Designing a nanobody against archaeal elongation factor 1-beta

This site asks a binder to handle several kinds of chemistry in a small area. Acidic side chains sit close to hydrophobic ones, and loops leave backbone groups exposed. Covering the greasy parts can be rewarding, but any polar group that loses its water in the process needs a new partner.

The target is archaeal elongation factor 1-beta: MNGMGRLITRVKIMPADIDVNLDALVEKVKGKMPDGVQVKRYSKEPIAFGINALLLDMVMDEDTADTDSLEEGLRSIDGVGEVEIVSMSRESARL

The starting binder is a nanobody (VHH): EVQLVESGGGLVQAGGSLRLSCVASGITLSRNSNAWYRQPPGNERDWVATILGRAAYYADSVKGRFTVSRDNAKNTLYLQMNSLEPEDTATYYCWDAKSKIWGQGTLVTVSS

The predicted pose of the binder on its target:
């Protein structure tokens, strides 16, 4: 039953310090996500001169989604600072 | 050894002000993301404010009343709290995102 009951969770991640490479950080996040949680896409959001936040769209199963565990897991990753769940929406079914 | 030590908490009347300090040792704060969190009695720890470089961010409940700042020469994070309300009563913690270290907390009690 692929694609049914899945959520897109949009997460904003502040880097832990100003030297963090956000592209490398995305790879760390991908490598540490549990089965059933995937990074679908990401972008960089300017927050100050020379500093960007990381904006992730993460796909997860609605049945097992646990945003508190997601936040805690993300916050524990080297290079991740503050974590904010920006929004959650159901992944649209494809025709 | 890495430590963050908060101070400046205490009892204050509603409408009053306090300035909290968080002194770091064993790490240098200047390039890190540093944050203040608070834990009201019987509740979970809530985010209050973050500073990274020159950028400062605040929870909606404290915007316009609280100011986060850092003195890099003193390796110290500050939280200036103005127009305090009873719901600001909490233990306040500082956090260094790079080292993943919490301070021990300083209690702020705001009386009506």
């Amino acid at each position: 039953m692929n694609g049914m009951g899945r959520l897109i969770t949009r997460v904003k991640i502040m880097p832990a310090d100003i030297d963090v490479n956000l592209d490398a950080l995305v790879e760390k996040v991908k490598g540490k996500m549990p089965d059933g949680v995937q990074v679908k896409r990401y972008s960089k959001e300017p927050i100050a001169f020379g500093i960007n936040a990381l904006l992730l769209d993460m796909v997860m199963d609605e049945d097992t989604a646990d945003t508190d565990s997601l936040e805690e897991g993300l916050r524990s990753i080297d290079g991740v600072g503050e974590v904010e769940i920006v929004s959650m929406s159901r992944e649209s079914a494809r025709l | 050894e890495v430590q963050l030590v908060e101070s400046g908490g205490g009892l204050v009347q509603a409408g009053g002000s306090l300035r909290l300090s968080c002194v770091a040792s064993g790490i240098t704060l200047s390039r890190n993301s540093n944050a203040w969190y608070r834990q009201p009695p019987g509740n979970e720890r809530d985010w209050v404010a973050t500073i990274l470089g020159r950028a400062a961010y605040y929870a909606d409940s404290v915007k316009g009343r609280f100011t986060v700042s850092r003195d890099n020469a003193k390796n110290t994070l500050y939280l200036q709290m103005n127009s305090l309300e009873p719901e600001d009563t909490a233990t306040y913690y500082c956090w260094d995102a790079k080292s993943k270290i919490w301070g021990q907390g300083t209690l702020v009690t705001v009386s009506s």

Numbering is sequential along each chain and follows no antibody scheme. All structures and outcomes here come from computed models of the interface, and none is measured. Every edit is in the binder, and each variant is made from the running best and compared with it.

1. S33D changes a CDR1 serine that rests against target A16 and shares a backbone-to-backbone hydrogen bond with it. Predicted affinity decreases sharply, and the edit is dropped. The variant has no reliable pose, so its contacts cannot be read. A likely problem is that a carboxylate here would be partly buried, with the target's acidic D17 and E82 nearby.

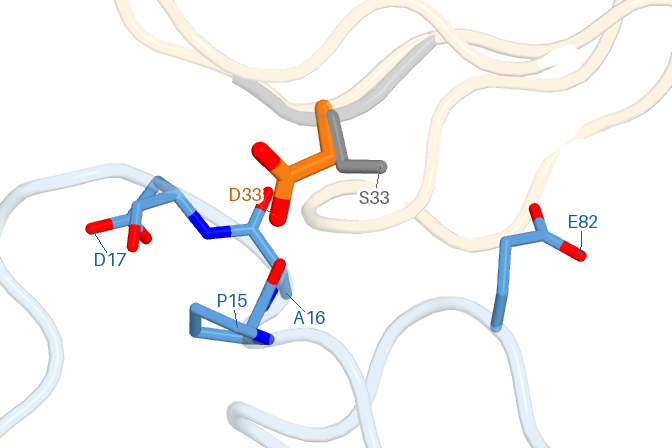
S33D laid onto the earlier design's pose near target P15, A16, D17 and E82, with the old side chain gray, the new one orange and the target's residues blue. The close-ups each come from a single predicted structure, whose polar contacts are dashed; the description keeps to bonds found in a majority of the models.

2. A55L enlarges a CDR2 alanine that only grazes target I47 and A48. The modelled interaction gets stronger, and this becomes the running best. Leucine packs against both residues, although binder Y57 gives up its packing and backbone hydrogen bond with target I47. The longer side chain probably buries hydrophobic surface that alanine could hardly reach, enough to outweigh that loss.

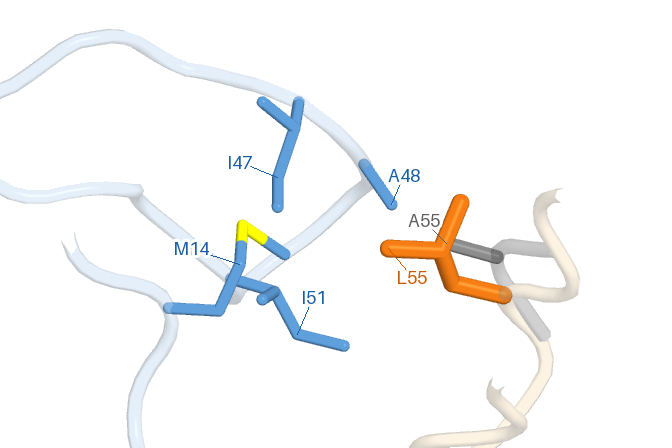
A55L beside target M14, I47, A48 and I51.

3. K100W replaces a CDR3 lysine that hydrogen-bonds to the backbone of target R75, I77 and V80. The variant is far inferior by the score, and lysine stays. No convincing complex is predicted. These target residues lie where a helix runs out into a loop, a place that typically exposes carbonyl oxygens. Lysine's flexible, charged tip can serve several at once, which a rigid indole probably cannot.

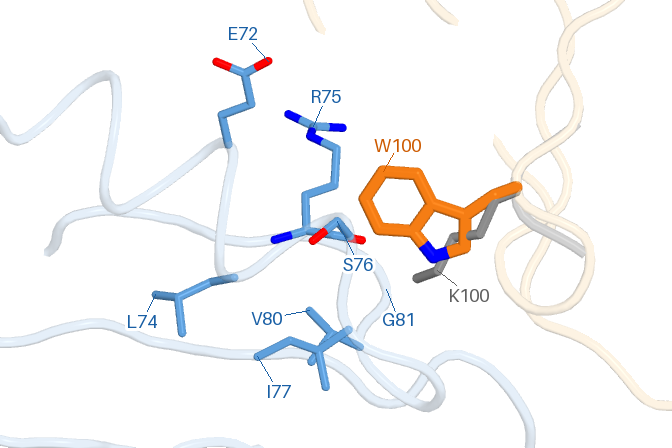
K100W laid onto the earlier design's pose, with target R75, S76, I77 and V80 among the residues drawn.

4. N32M alters a CDR1 asparagine with only glancing contact to target A16 and D17. There is a large decrease in predicted affinity, so the edit is discarded. The model no longer settles on a pose. So little contact does not explain so large an effect, though methionine may suit this polar spot poorly or disturb the loop.

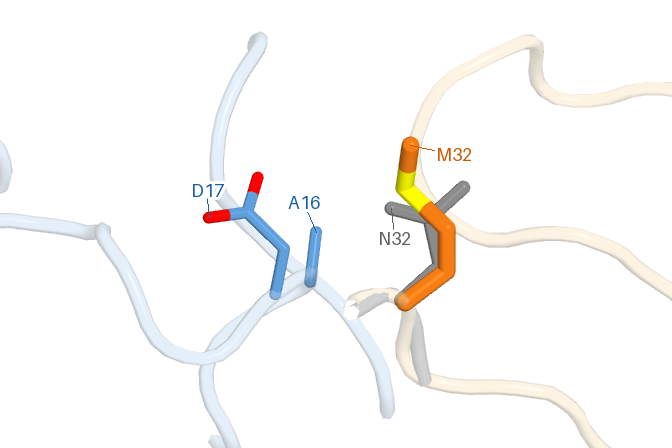
N32M laid onto the earlier design's pose beside target A16 and D17.

5. A97V adds two methyl groups to a CDR3 alanine that sits against target A16. The modelled interaction gets much weaker, and alanine is kept. The placement of the binder becomes uncertain. One reading is that CDR3 lies so close to the target here that even a small branched side chain has no room.

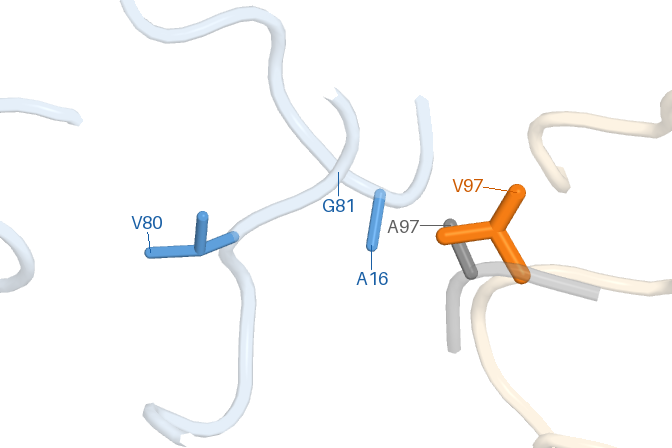
A97V near target A16, V80 and G81.

6. K98E reverses the charge of a CDR3 lysine that packs against target D17 and forms a salt bridge with it. Predicted affinity decreases steeply, leaving the running best unchanged. No dependable pose emerges. The natural inference is electrostatic: an attractive pair is replaced by two carboxylates that repel each other.

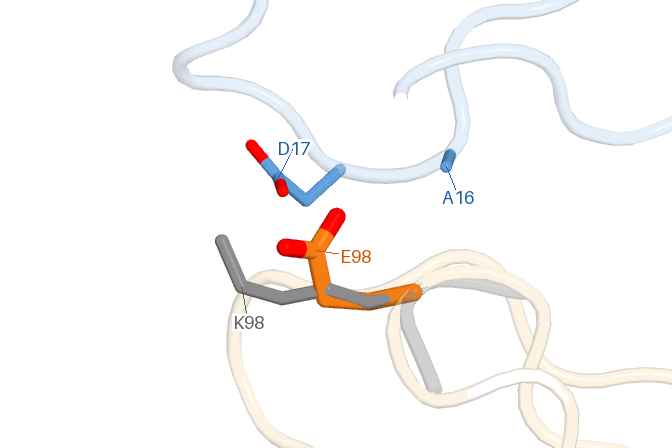
K98E next to target A16 and D17.

7. A97H puts an imidazole ring on the CDR3 alanine that contacts target A16. By the score this variant is far inferior, and it is set aside. As with valine, the model cannot place the binder with confidence. A branched aliphatic residue and a polar ring give the same result, which suggests that size is the constraint at position 97.

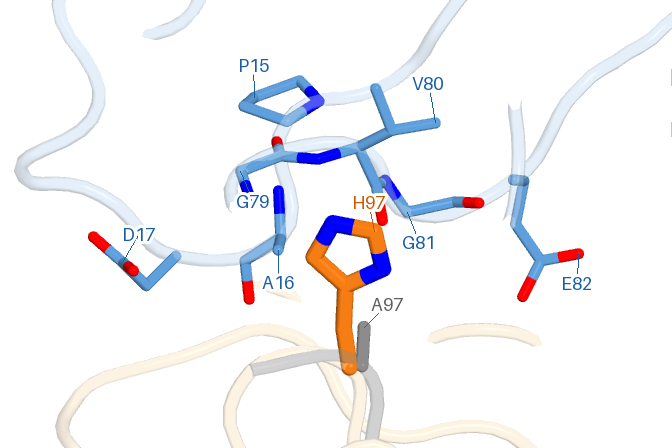
A97H laid onto the earlier design's pose, with target A16, V80 and G81 among the residues drawn.

8. K100S shortens the lysine that bonds to the backbone of target R75, I77 and V80. The modelled interaction gets weaker, so lysine remains. Serine makes no consistent contact with the target. It can donate a hydrogen bond, but is presumably too short to deliver one here. Together with tryptophan, this suggests that the position needs both reach and a suitable tip.

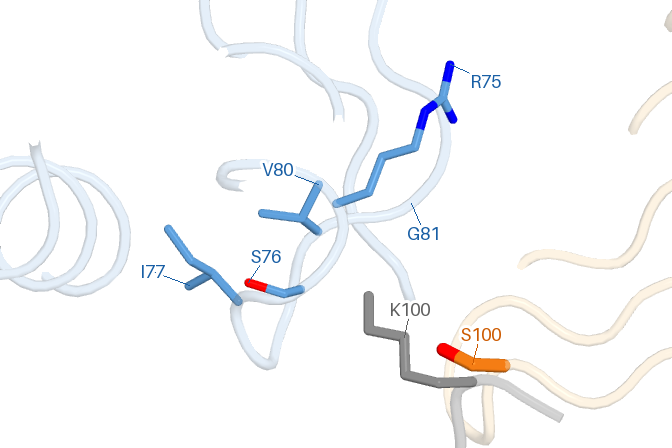
K100S facing target R75, S76, I77, V80 and G81.

9. L55V trims the CDR2 leucine that lies against target I47 and A48. Predicted affinity decreases, and leucine is retained. Valine still packs on A48 but loses I47. Since alanine also falls short here, the likely advantage of leucine is its length, which lets it cover both residues.

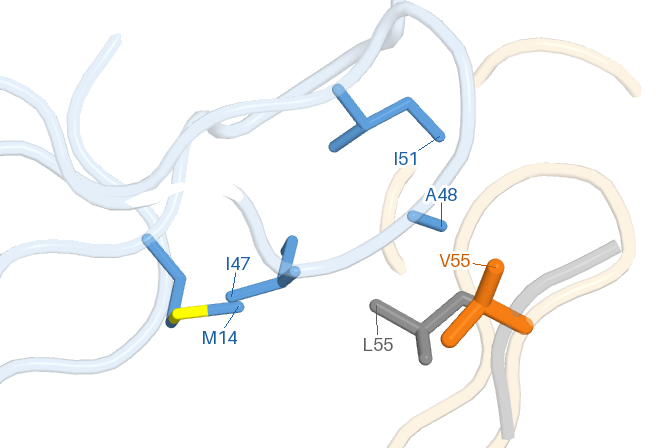
L55V beside target M14, I47, A48 and I51.

10. N32R/R54A puts an arginine into CDR1 and takes one out of CDR2. Binder N32 only brushes target A16 and D17, and binder R54 has no stable contact. The pair is superior by the score, and both edits join the running best. R32 still makes only marginal contact, while A54 packs against target F49. Binder L55 gains target I51 and binder K100 gains target S76, while binder K98 loses its packing on D17 but keeps the salt bridge. Removing R54 may let CDR2 settle closer, and R32 may complement the acidic loop, but neither edit can be credited separately.

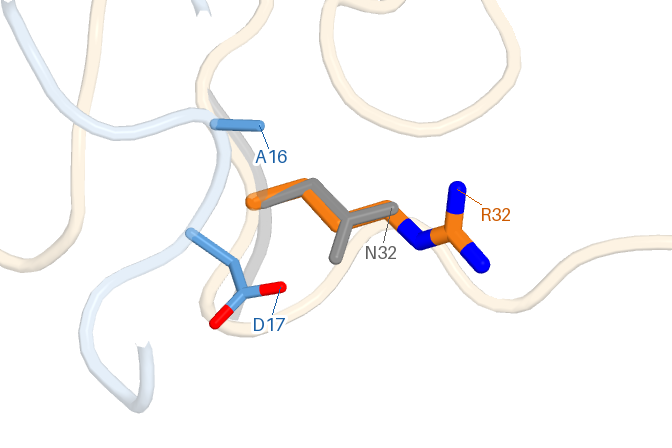
N32R, from the N32R/R54A variant, near target A16 and D17.

11. S33L places a hydrophobic side chain at the CDR1 position that touches target A16 and bonds to its backbone. Predicted affinity increases, and the edit is carried forward. Leucine preserves the backbone bond and extends the packing to target M14, G81 and E82. Binder A97 also picks up target G81, while binder L55 loses target I51. Leucine seems to fill space that serine leaves empty, without the charge that aspartate would bury.

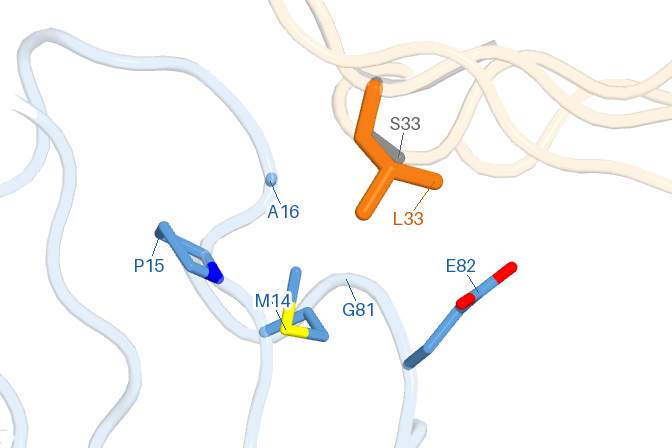
S33L among target M14, P15, A16, G81 and E82.

12. R31Y swaps out a CDR1 arginine that packs on target I18, pairs with its backbone and forms a salt bridge with target D19. The result is a weaker modelled interaction, so arginine stays. Tyrosine keeps both the backbone bond and the packing with I18, but the salt bridge is gone. This is a fairly clean comparison, and it points to the charge pair as the probable difference.

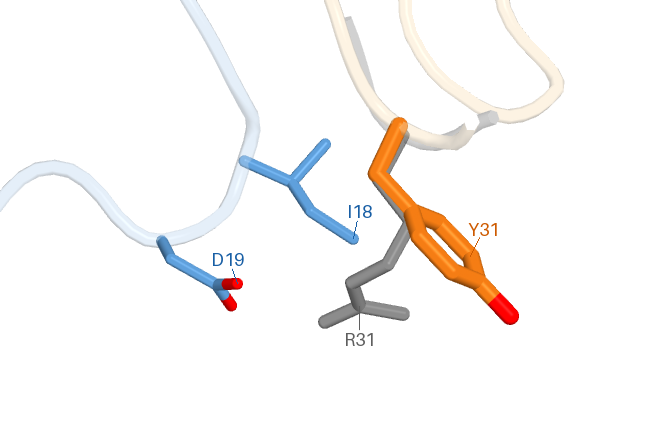
R31Y beside target I18 and D19.

13. L52F enlarges a CDR2 leucine nestled against target P15, D17, I18 and I51. Predicted affinity is essentially unchanged, and the running best keeps leucine. Phenylalanine holds the same partners and adds target M14, while binder R32 loses the packing it by now has on target D17. The patch apparently accepts a larger hydrophobe, but an added contact need not bring a net gain.

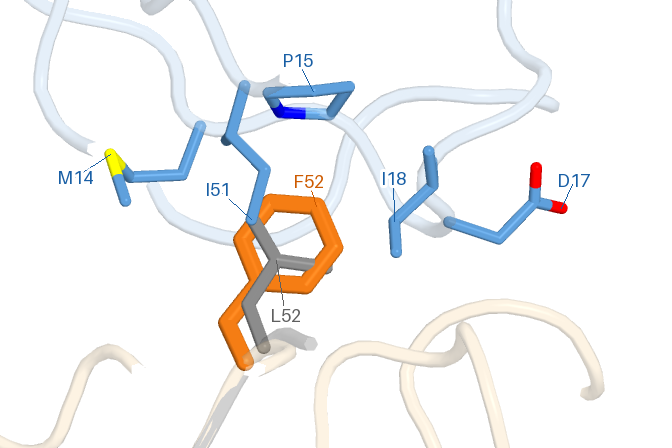
L52F against target M14, P15, D17, I18 and I51.

14. L52S makes the same leucine, with its contacts to target P15, D17, I18 and I51, small and polar. The modelled interaction becomes far weaker, and the edit is not kept. There is no trustworthy pose to inspect. With leucine and phenylalanine about equal, the likely requirement is enough nonpolar bulk to cover this patch, which serine lacks.

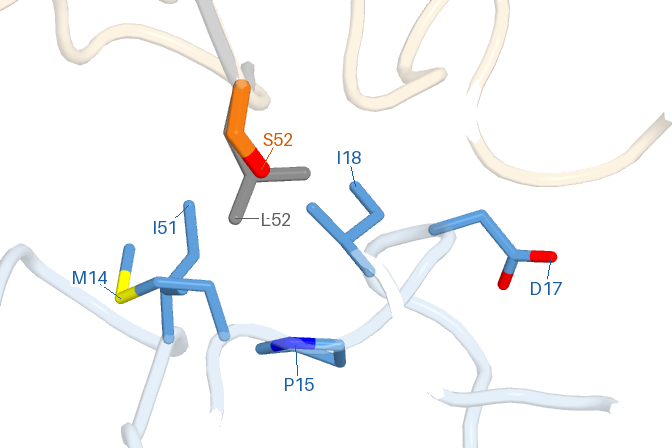
L52S laid onto the earlier design's pose near target M14, P15, D17, I18 and I51.

15. L33F puts a ring in place of the CDR1 leucine that packs on target M14, A16, G81 and E82. Predicted affinity decreases greatly, and leucine stays. Phenylalanine keeps all those partners and the backbone bond to A16, so the visible losses are elsewhere. Binder W47, in the framework, and T50, in CDR2, lose the hydrogen bonds they make to target E82 in the running best, and T50 also loses its packing there. The ring probably crowds E82 away from its partners, a reminder to check the neighbours of an edit.

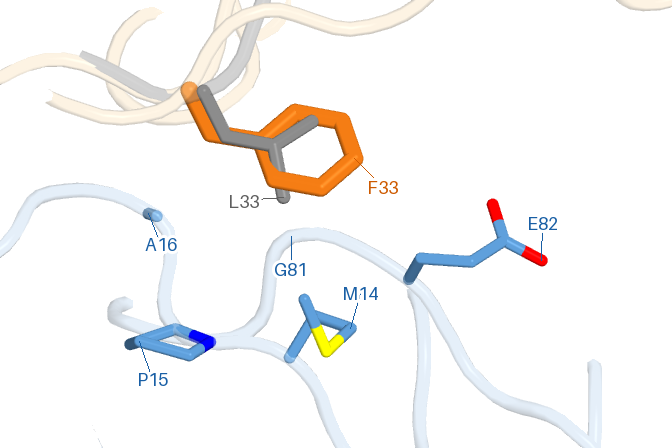
L33F among target M14, P15, A16, G81 and E82.

16. R31K/K100F edits CDR1 and CDR3 together. Binder R31 contacts target I18 and forms the salt bridge with D19, while binder K100 now bonds to the backbone of target R75 and V80 and packs on S76. This combination is far inferior by the score, and neither edit is adopted. The predicted pose is unreliable. Phenylalanine has no side-chain donor, which makes it a plausible culprit given the other results at position 100. R31K preserves the charge but is not tested alone, so its share is unknown.

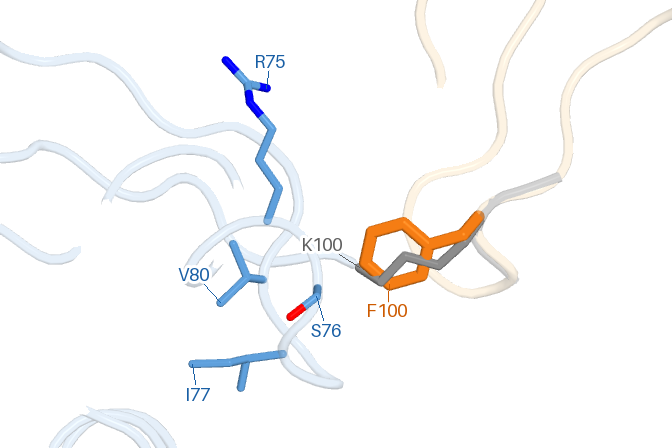
K100F, from the R31K/K100F variant, laid onto the earlier design's pose near target R75, S76, I77 and V80.

17. L52Y/W95F changes the CDR2 leucine on target P15, D17, I18 and I51, along with a CDR3 tryptophan that in the running best packs on target G81. The modelled interaction gets much weaker, and both edits are dropped. Y52 keeps the leucine's partners and adds target M14 and I47, but F95 has no lasting contact, and binder Y57 loses a hydrogen bond to target E82. Since phenylalanine is tolerated at 52, ring size alone is an unlikely cause. The tyrosine hydroxyl, the smaller ring at 95 or both could be responsible.

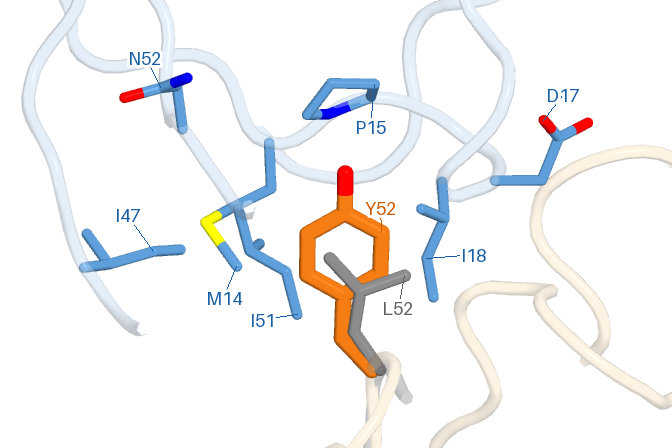
L52Y, from the L52Y/W95F variant, with target M14, P15, D17, I18, I47 and I51 among the residues drawn.

18. L52S/K98R removes the leucine covering target P15, D17, I18 and I51 and replaces the lysine paired with target D17 by arginine. A large decrease in predicted affinity follows, and the running best stands. The model again finds no credible pose. L52S does this by itself, so the variant shows only that K98R does not rescue it. Arginine might still be acceptable at 98.

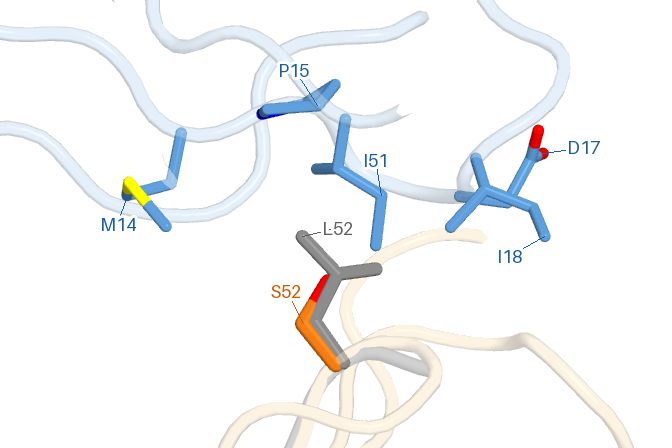
L52S, from the L52S/K98R variant, laid onto the earlier design's pose near target M14, P15, D17, I18 and I51.

19. W95K/K100Y changes two CDR3 residues: the tryptophan on target G81, and the lysine that touches target S76 and bonds to the backbone of R75 and V80. The variant is inferior by the score and is not carried forward. K95 finds no steady partner, and Y100 keeps only the backbone bond to R75. Binder W47 loses its bond to target E82, while binder A54 and L55 regain packing on target F49 and I51. Tyrosine's hydroxyl seems to do part of the lysine's job, but the cost cannot be divided between the edits.

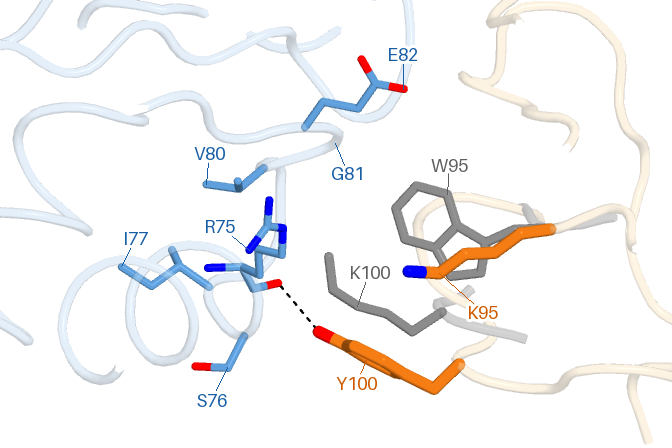
W95K/K100Y near target R75, S76, I77, V80, G81 and E82.

The best design overall is variant 11, which carries N32R/S33L/R54A/A55L. Its predicted affinity is far higher than that of the start, and its interface is modelled with confidence.

Its sequence is: EVQLVESGGGLVQAGGSLRLSCVASGITLSRRLNAWYRQPPGNERDWVATILGALAYYADSVKGRFTVSRDNAKNTLYLQMNSLEPEDTATYYCWDAKSKIWGQGTLVTVSS

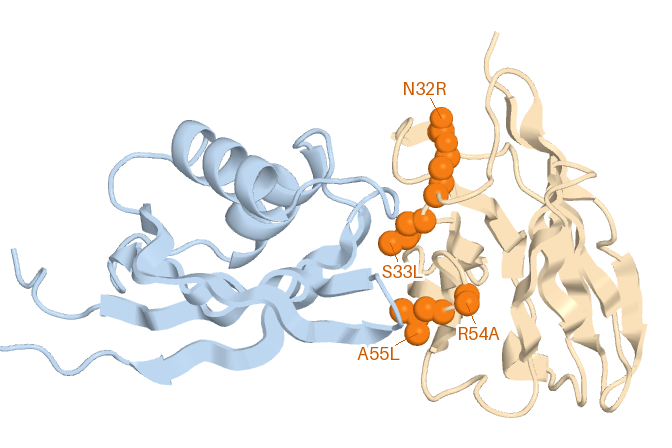
The whole final complex, with the target pale blue, the binder pale orange and the side chains that differ from the start as orange spheres.

For this target, the predictions favor hydrophobic side chains of well-matched size at the centre. Binder position 33 does best with leucine against target M14, A16, G81 and E82. Position 52 needs leucine or phenylalanine over target P15, I18 and I51, and position 55 needs leucine's reach to cover target I47 and A48. Position 97 should stay as small as alanine. Tryptophan at 95, and R32 with A54, belong to the best design, though their individual contributions are unresolved.

Around that centre, the models favor positive charges and hydrogen-bond donors: binder R31 for target D19, K98 for target D17, and K100 for the backbone at target R75 and V80. They also retain the backbone pairing of binder 31 and 33 with target I18 and A16, and the bonds from binder W47, T50 and Y57 to target E82. They disfavor acidic residues at 33 or 98, methionine at 32, serine at 52, extra bulk at 97, giving up the lysine at 100, and a ring at 33 that leaves target E82 short of partners.